Interviewer: The target is a cupin domain-containing protein from Alphaproteobacteria: MSVQATLVHEADCELEGWEEPAPGLVTWRTLFSGERTPTRGLVQGVAEVRATLATRPGLHRHAHAETYYILSGRGVIDLDGEMRPLAPGDAVFIPGDAWHAAWSEGDEPLRILYTFAADAFEDVVYEFADKG

The starting design is a 79-residue minibinder: MRRLSTVEIRFESPDGRAGPFYVRLASASDGRRFGYFVFEDEDGRTVYVPAPRATPADIPERARRAYEAYLAQLERRAR

Predicted starting complex, target first:
Amino acid sequence: MSVQATLVHEADCELEGWEEPAPGLVTWRTLFSGERTPTRGLVQGVAEVRATLATRPGLHRHAHAETYYILSGRGVIDLDGEMRPLAPGDAVFIPGDAWHAAWSEGDEPLRILYTFAADAFEDVVYEFADKG
Amino acid sequence: MRRLSTVEIRFESPDGRAGPFYVRLASASDGRRFGYFVFEDEDGRTVYVPAPRATPADIPERARRAYEAYLAQLERRAR
Repeated sequence: MSVQATLVHEADCELEGWEEPAPGLVTWRTLFSGERTPTRGLVQGVAEVRATLATRPGLHRHAHAETYYILSGRGVIDLDGEMRPLAPGDAVFIPGDAWHAAWSEGDEPLRILYTFAADAFEDVVYEFADKG
Repeated sequence: MRRLSTVEIRFESPDGRAGPFYVRLASASDGRRFGYFVFEDEDGRTVYVPAPRATPADIPERARRAYEAYLAQLERRAR
């Protein structure tokens, strides 16, 4: 596969997500990932996270380092047990294997531009912590 | 939230040691299909691997790759 400079628009990307006990309800649109775009080295997308008692994402980890940039909304991130507030303009670096979870604390979804240091999204293995 | 329908396919671990695995295929109301692999490790943690655009025909190979990637992740962490 040839790697090329690539431009996409978020609204044209496929809507994805999961709704499961451990990850809760999270949706996202993948902007770049090697199985879908002629790109390598980075996987990037936009996630929308909503806080409810039933759908809040659980703590998870994966081998690849990840960053978040908060596009809109307000929330909290749990970084290895340390809670920190999130607001638009904040950026988070998440080392590989670090436990983390972020959720919204407002009426609007927390919108996160996420990036993995990976070639494709299917390379990212999510391990979720036990519930308690 | 969009209306989704889900198909669950069970399969056994490639190495015979892990518990049963599931592939969940979801269809959006617009007919698109997407999925993710779900399995439990021996410690009771739930593991998820995205499987974008998964189809029944490619599930066996992709499931094997996902499980192998998980095993590699565990081995690297244990070093």

Where do they meet?

Designer: The binder's fourth strand pairs with the target strand running from Tyr126 to Phe128. Around it, the target presents aromatic residues, including Trp18 and Phe121, and many acidic ones. All structures and outcomes here are computed predictions rather than measurements.

Interviewer: Each trial edits the best binder so far, the parent. What happens with arginine 2 to lysine, tyrosine 48 to proline and arginine 53 to aspartate?

Designer: Together they are expected to hurt badly, leaving no reliable pose. Binder Tyr48 lies against target Trp18 and Phe128 and makes a backbone hydrogen bond with Tyr126. Proline lacks both the aromatic ring and the amide hydrogen. Binder Arg53 also pairs with target Glu14, which aspartate could repel, so the cause is not isolated.

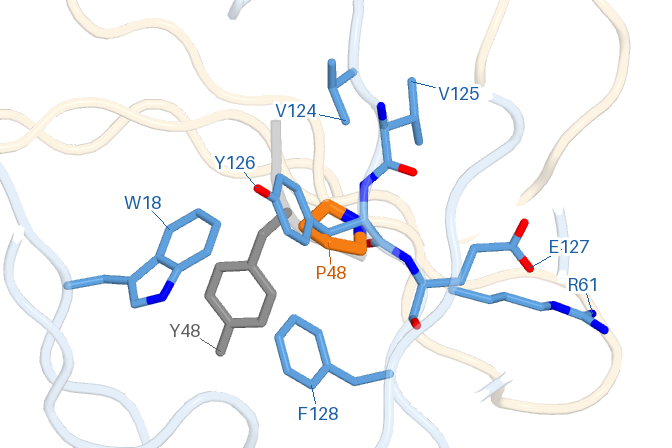
Tyrosine 48 to proline, overlaid on the parent's pose, with the old side chain gray, the new one orange and target residues, including Trp18 and Tyr126, blue. In every panel, a dashed line is a polar contact in that particular model; a bond that most other predictions lack is treated as absent in the text.

Interviewer: And arginine 77 to tryptophan, in the helix?

Designer: That is expected to hurt greatly. The arginine forms salt bridges with target Asp97 and Glu127. The variant cannot be placed with confidence, perhaps because a bulky neutral ring suits that charged patch poorly.

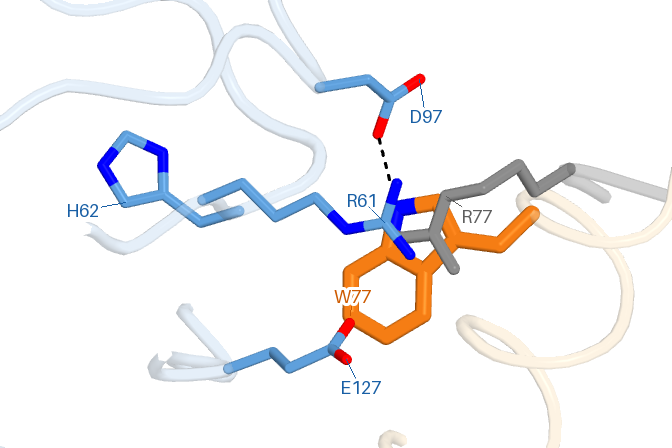
Arginine 77 to tryptophan, with target Arg61, Asp97 and Glu127.

Interviewer: What about proline 52 to arginine, in the fourth strand?

Designer: It is expected to hurt. Proline rests against target Glu35 and Arg36. Arginine gains salt bridges to target Glu14 and Glu16, but approaches the positive Arg36, and binder Tyr48 loses its packing against target Trp18. Those costs may outweigh the gains.

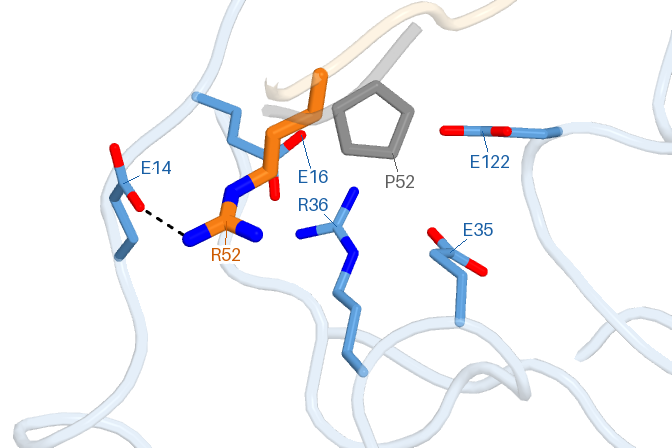
Proline 52 to arginine, with target Glu14, Glu16 and Arg36.

Interviewer: Suppose we combine arginine 2 to glutamate, valine 47 to lysine and arginine 62 to alanine.

Designer: The combination is expected to hurt. The new lysine reaches target Val125 and Glu127, but the helix gives up its salt bridge from Arg62 to target Glu122. Position 2 has little contact either way. The lost bridge is a plausible, unproven cause.

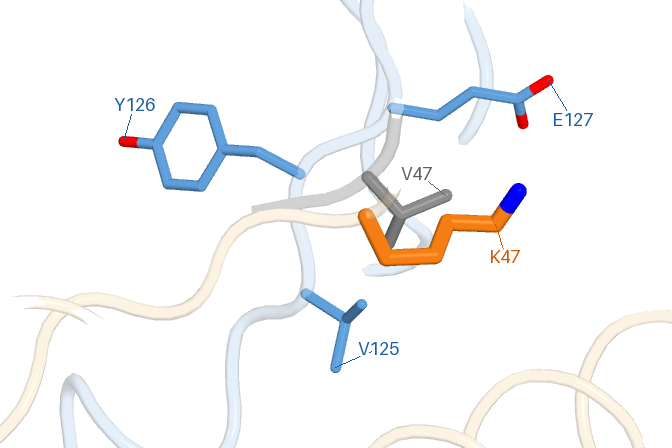
Valine 47 to lysine, with target Val125, Tyr126 and Glu127.

Interviewer: How does arginine 76 to tyrosine fare?

Designer: This helix edit is expected to hurt. Arginine only grazes target Ala63, and tyrosine grazes Ala63 and Asp97, so the contacts offer no clear explanation.

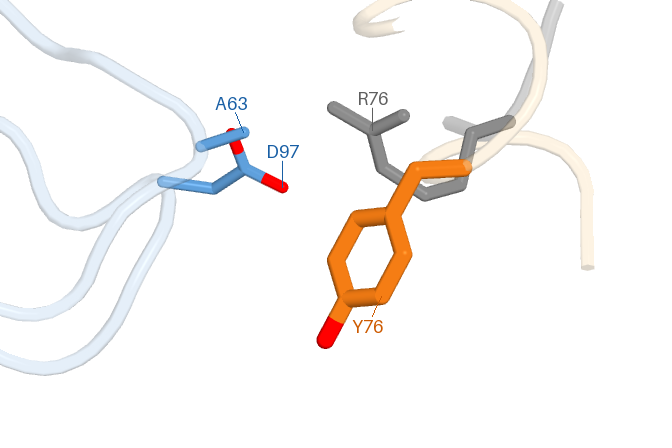
Arginine 76 to tyrosine, with target Ala63 and Asp97.

Interviewer: What about arginine 32 to histidine, tyrosine 67 to phenylalanine and alanine 69 to leucine?

Designer: These are expected to help, and all three enter the new parent. Loop residue 32 still touches target Glu14, while helix residue 67 has no lasting contact. Leu69 reaches target Asp123, where alanine merely brushed Val125. Binder Arg65 also gains a salt bridge to that aspartate, and binder Phe34 settles against target Trp28 and Phe121. This trial alone cannot divide the credit.

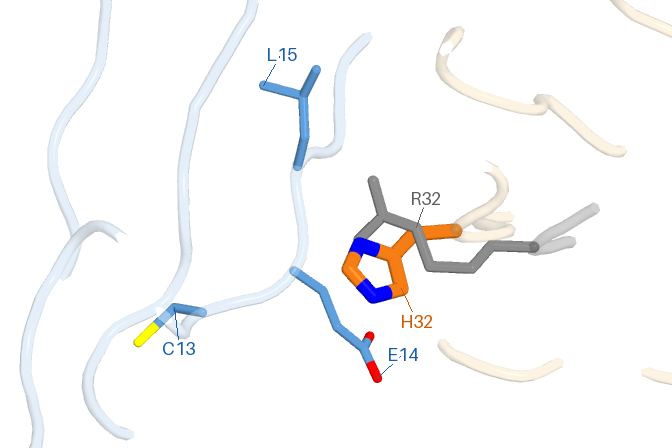
Arginine 32 to histidine, with target Cys13, Glu14 and Leu15.

Interviewer: What if we reverse just one, leucine 69 to alanine?

Designer: Reversing it is expected to hurt a great deal. The contact with target Asp123 disappears, and binder Phe34 leaves target Trp28. This isolates leucine as important in this parent, probably because it spans a gap that alanine cannot.

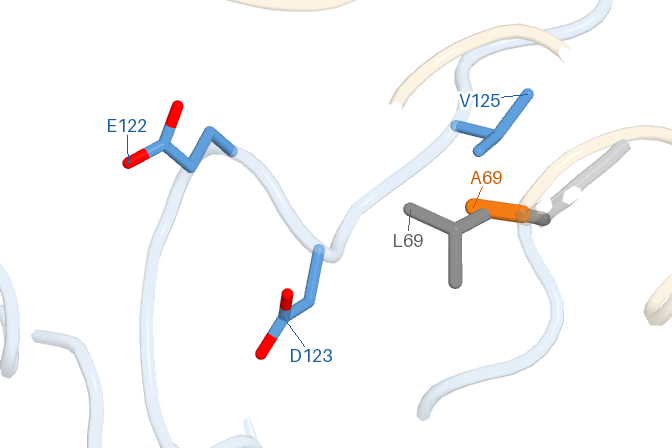
Leucine 69 to alanine, with target Asp123 and Val125.

Interviewer: And glutamine 73 to asparagine, a turn along the helix?

Designer: Little change is expected, so the parent stays. Glutamine hydrogen bonds to target Glu127 and the backbones of Ala63 and Val125. The shorter asparagine hardly reaches them, suggesting that those bonds add little overall.

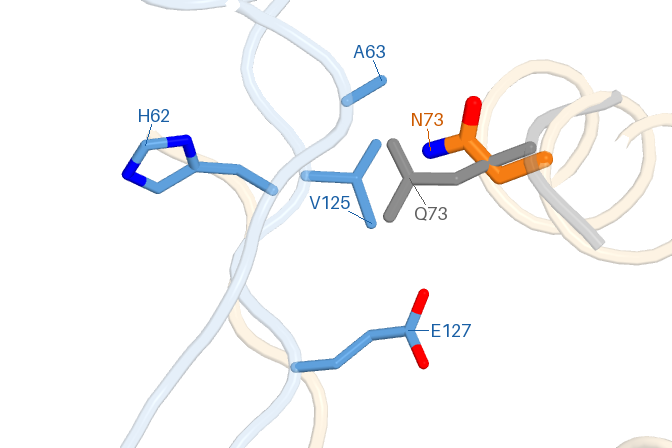
Glutamine 73 to asparagine, with target Ala63, Val125 and Glu127.

Interviewer: How about glutamine 73 to phenylalanine?

Designer: That one is expected to hurt. The ring lies against target Val125 and Glu127 without hydrogen bonding, and binder Leu69 loses target Asp123. Since asparagine also gives up the bonds, ring bulk is the likelier problem.

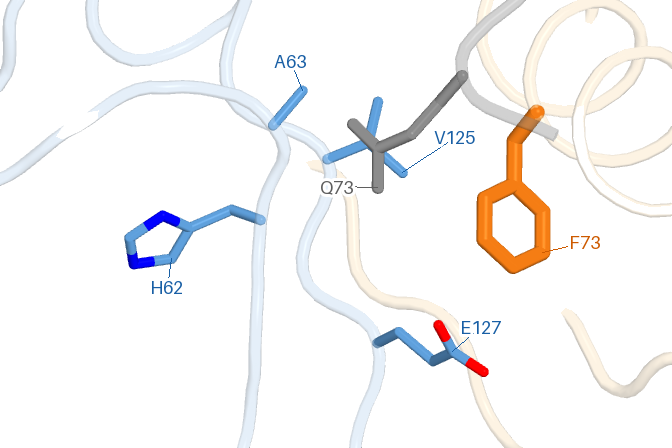
Glutamine 73 to phenylalanine, with target Ala63, Val125 and Glu127.

Interviewer: What does arginine 76 to leucine do?

Designer: It is expected to hurt. In this parent, arginine touches target Ala63 and forms a salt bridge with Asp97, and leucine keeps neither contact. Taken with the tyrosine result, this suggests a preference for a long, positive side chain.

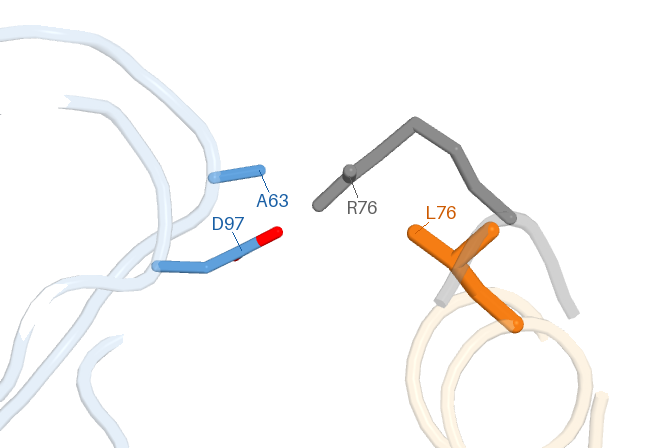
Arginine 76 to leucine, with target Ala63 and Asp97.

Interviewer: Consider aspartate 30 to threonine, tyrosine 36 to phenylalanine and valine 47 to isoleucine.

Designer: As a group they are expected to hurt severely. Loop residue 30 loses its salt bridge to target Arg29. In the third strand, Phe36 still meets target Trp18 but lacks the hydroxyl that bonded to Glu20, and binder Arg24 loses that glutamate too. Ile47 adds packing against target Glu127, apparently too little to offset the polar losses.

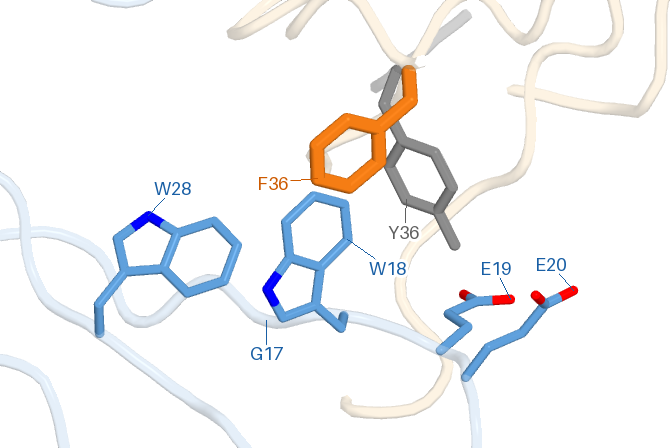
Tyrosine 36 to phenylalanine, with target Trp18, Glu20 and Trp28.

Interviewer: And threonine 46 to tryptophan?

Designer: It is expected to hurt sharply, and no dependable pose emerges. The threonine's backbone hydrogen bonds with that of target Phe128. Threonine favors strands, and a much larger side chain may disturb the pairing.

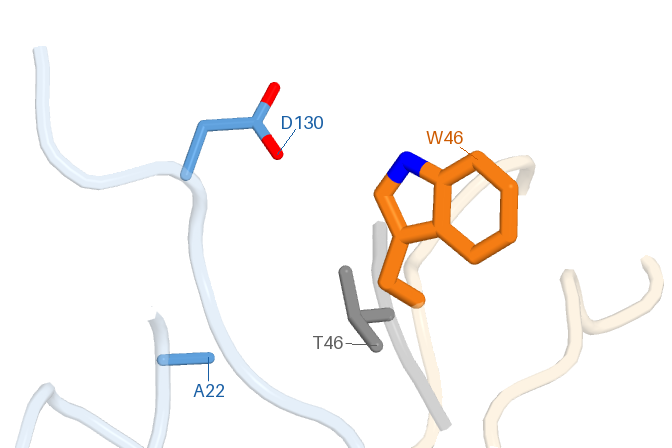
Threonine 46 to tryptophan, overlaid on the parent's pose, with target Ala22 and Asp130.

Interviewer: What comes of arginine 77 to histidine?

Designer: No real difference is expected, and arginine stays. Histidine gives up the salt bridges but touches target Asp97 and hydrogen bonds to Arg61, while binder Arg45 picks up target Glu127. These exchanges may roughly balance.

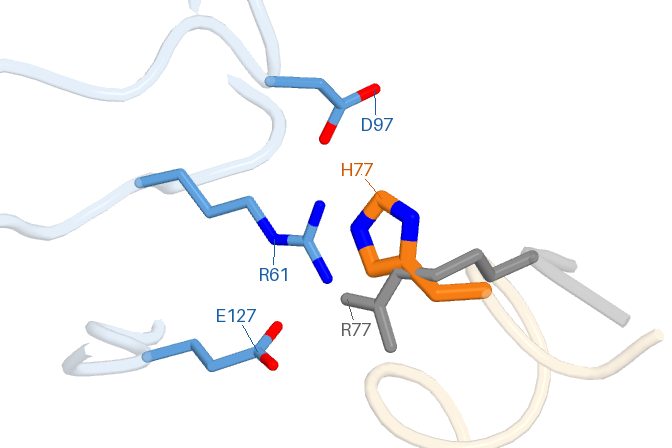
Arginine 77 to histidine, with the parent overlaid on the new pose beside target Arg61, Asp97 and Glu127.

Interviewer: How about valine 49 to glutamine, leucine 69 to phenylalanine and arginine 76 to glutamine?

Designer: This set is expected to hurt heavily, with no trustworthy pose. In the parent, these residues meet target Val125, Asp123 and Asp97, respectively. Strand packing, helix packing and a salt bridge are all altered at once, so none can be singled out.

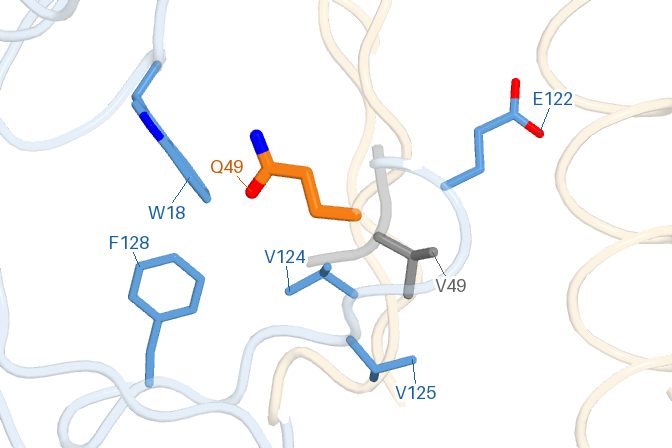
Valine 49 to glutamine, with target Glu122, Val124 and Val125.

Interviewer: And leucine 4 to isoleucine, in the first strand?

Designer: The edit is expected to be neutral and is not kept. Leucine has no stable contact, and isoleucine's new one with target Gly17 seems to add little.

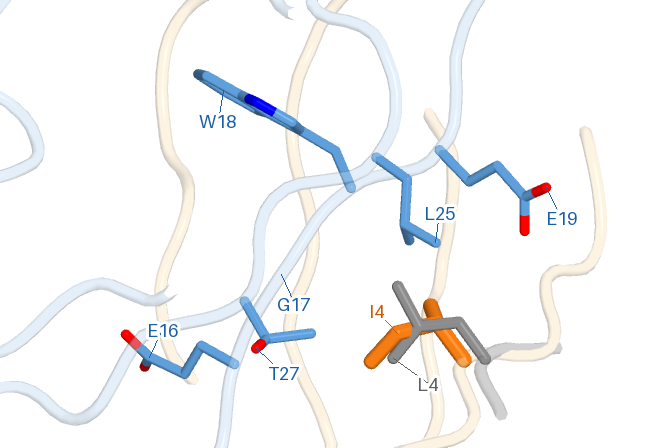
Leucine 4 to isoleucine, with target Glu16, Gly17 and Trp18.

Interviewer: What about aspartate 41 to asparagine, in the third strand?

Designer: This is expected to help, and the variant becomes the parent. Aspartate sits near the likewise negative target Glu127. Asparagine is similar in size, uncharged and makes no persistent contact, so relief of repulsion is the likely benefit. Binder Leu69 also gains packing against target Val125.

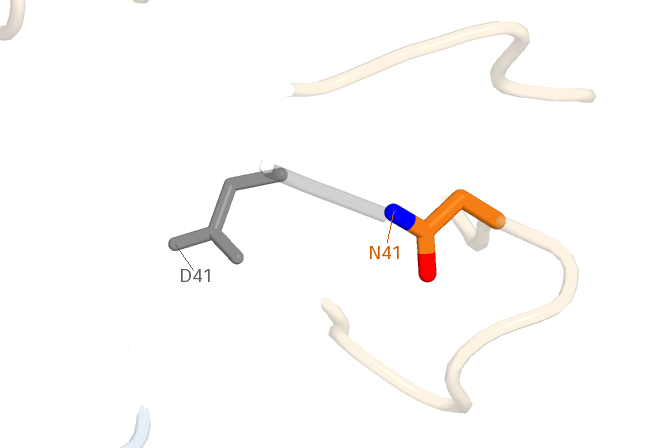
Aspartate 41 to asparagine, with the parent overlaid on the new pose and no target residue near enough to draw.

Interviewer: How does proline 50 to alanine turn out?

Designer: It is expected to hurt considerably. This fourth-strand proline nestles against target Phe121 and Tyr126. Alanine keeps only Phe121, and binder Phe34 loses target Trp28 and Phe121. The proline ring may hold this aromatic cluster together.

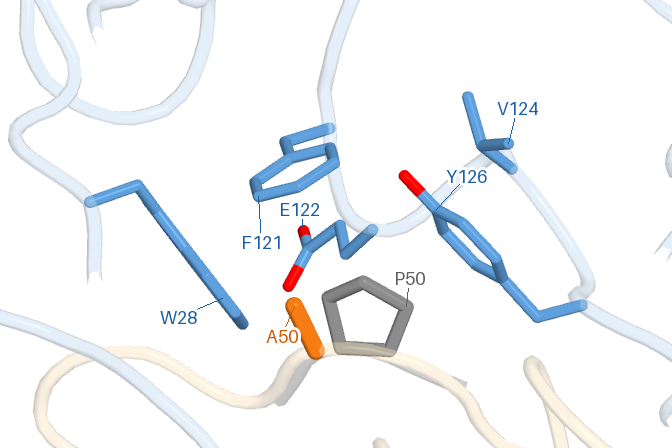
Proline 50 to alanine, with target Trp28, Phe121 and Tyr126.

Interviewer: Take aspartate 30 to glutamate, threonine 46 to isoleucine and arginine 77 to alanine.

Designer: They are expected to hurt badly. Ile46 makes a backbone bond with target Phe128, and position 30 has little contact before or after. Ala77, however, loses target Asp97 and Glu127 without histidine's replacement contacts, and binder Tyr36 loses target Glu20. Either loss could contribute.

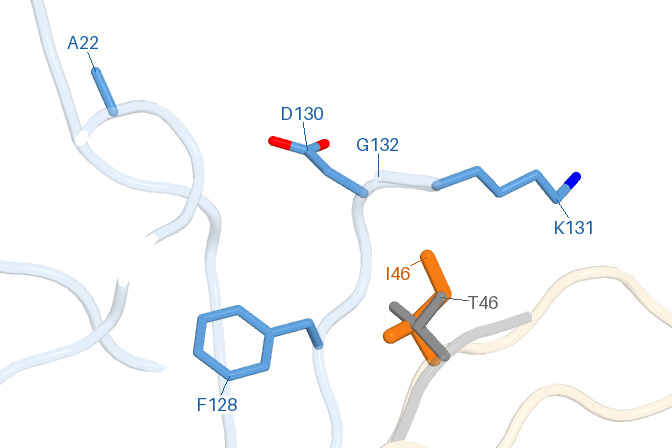
Threonine 46 to isoleucine, with target Phe128 and Lys131.

Interviewer: And proline 52 to aspartate?

Designer: Aspartate is expected to hurt greatly. It forms a salt bridge with target Arg36, which proline simply rested against, but brings negative charge near target Glu14, Glu35 and Glu122. Since arginine also fares poorly here, proline's compact, neutral ring probably matters.

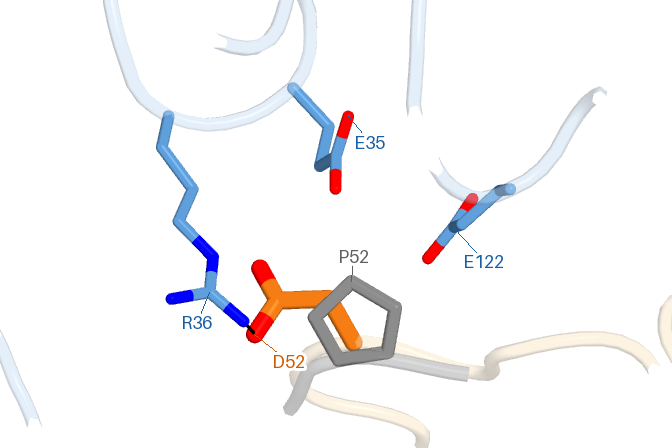
Proline 52 to aspartate, with target Glu35, Arg36 and Glu122.

Interviewer: Which design is best overall?

Designer: The one carrying arginine 32 to histidine, aspartate 41 to asparagine, tyrosine 67 to phenylalanine and alanine 69 to leucine. It is predicted to be far better than the start, with a confidently modelled interface.

Its sequence is: MRRLSTVEIRFESPDGRAGPFYVRLASASDGHRFGYFVFENEDGRTVYVPAPRATPADIPERARRAFELYLAQLERRAR

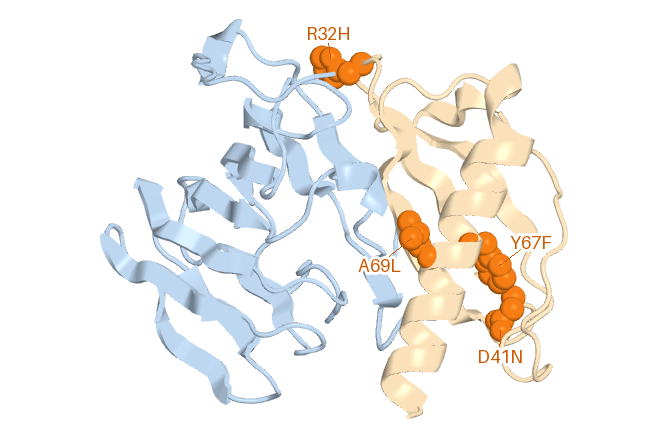
The final complex, with the target pale blue, the binder pale orange and side chains that differ from the start as orange spheres.

Interviewer: So what does this target want from a binder?

Designer: The predictions favor a strand paired with target Tyr126, carrying an aromatic Tyr48, a small hydrophobic Val49 and prolines at 50 and 52. Single edits support both prolines and Thr46, whereas positions 48 and 49 change only in combinations, as does Tyr36, whose hydroxyl meets target Glu20.

On the binder's helix, they favor leucine at 69 against target Asp123 and Val125, an amide at 73, arginine at 76, and arginine or histidine at 77 near target Asp97. Position 41 does better with a neutral amide than with an acid beside target Glu127.

They argue against large aromatic replacements at binder positions 46, 73, 76 and 77, and against shrinking 50 or 69 to alanine. Even on this acidic surface, an extra salt bridge is no guarantee: at position 52, the predictions favor proline over either charge.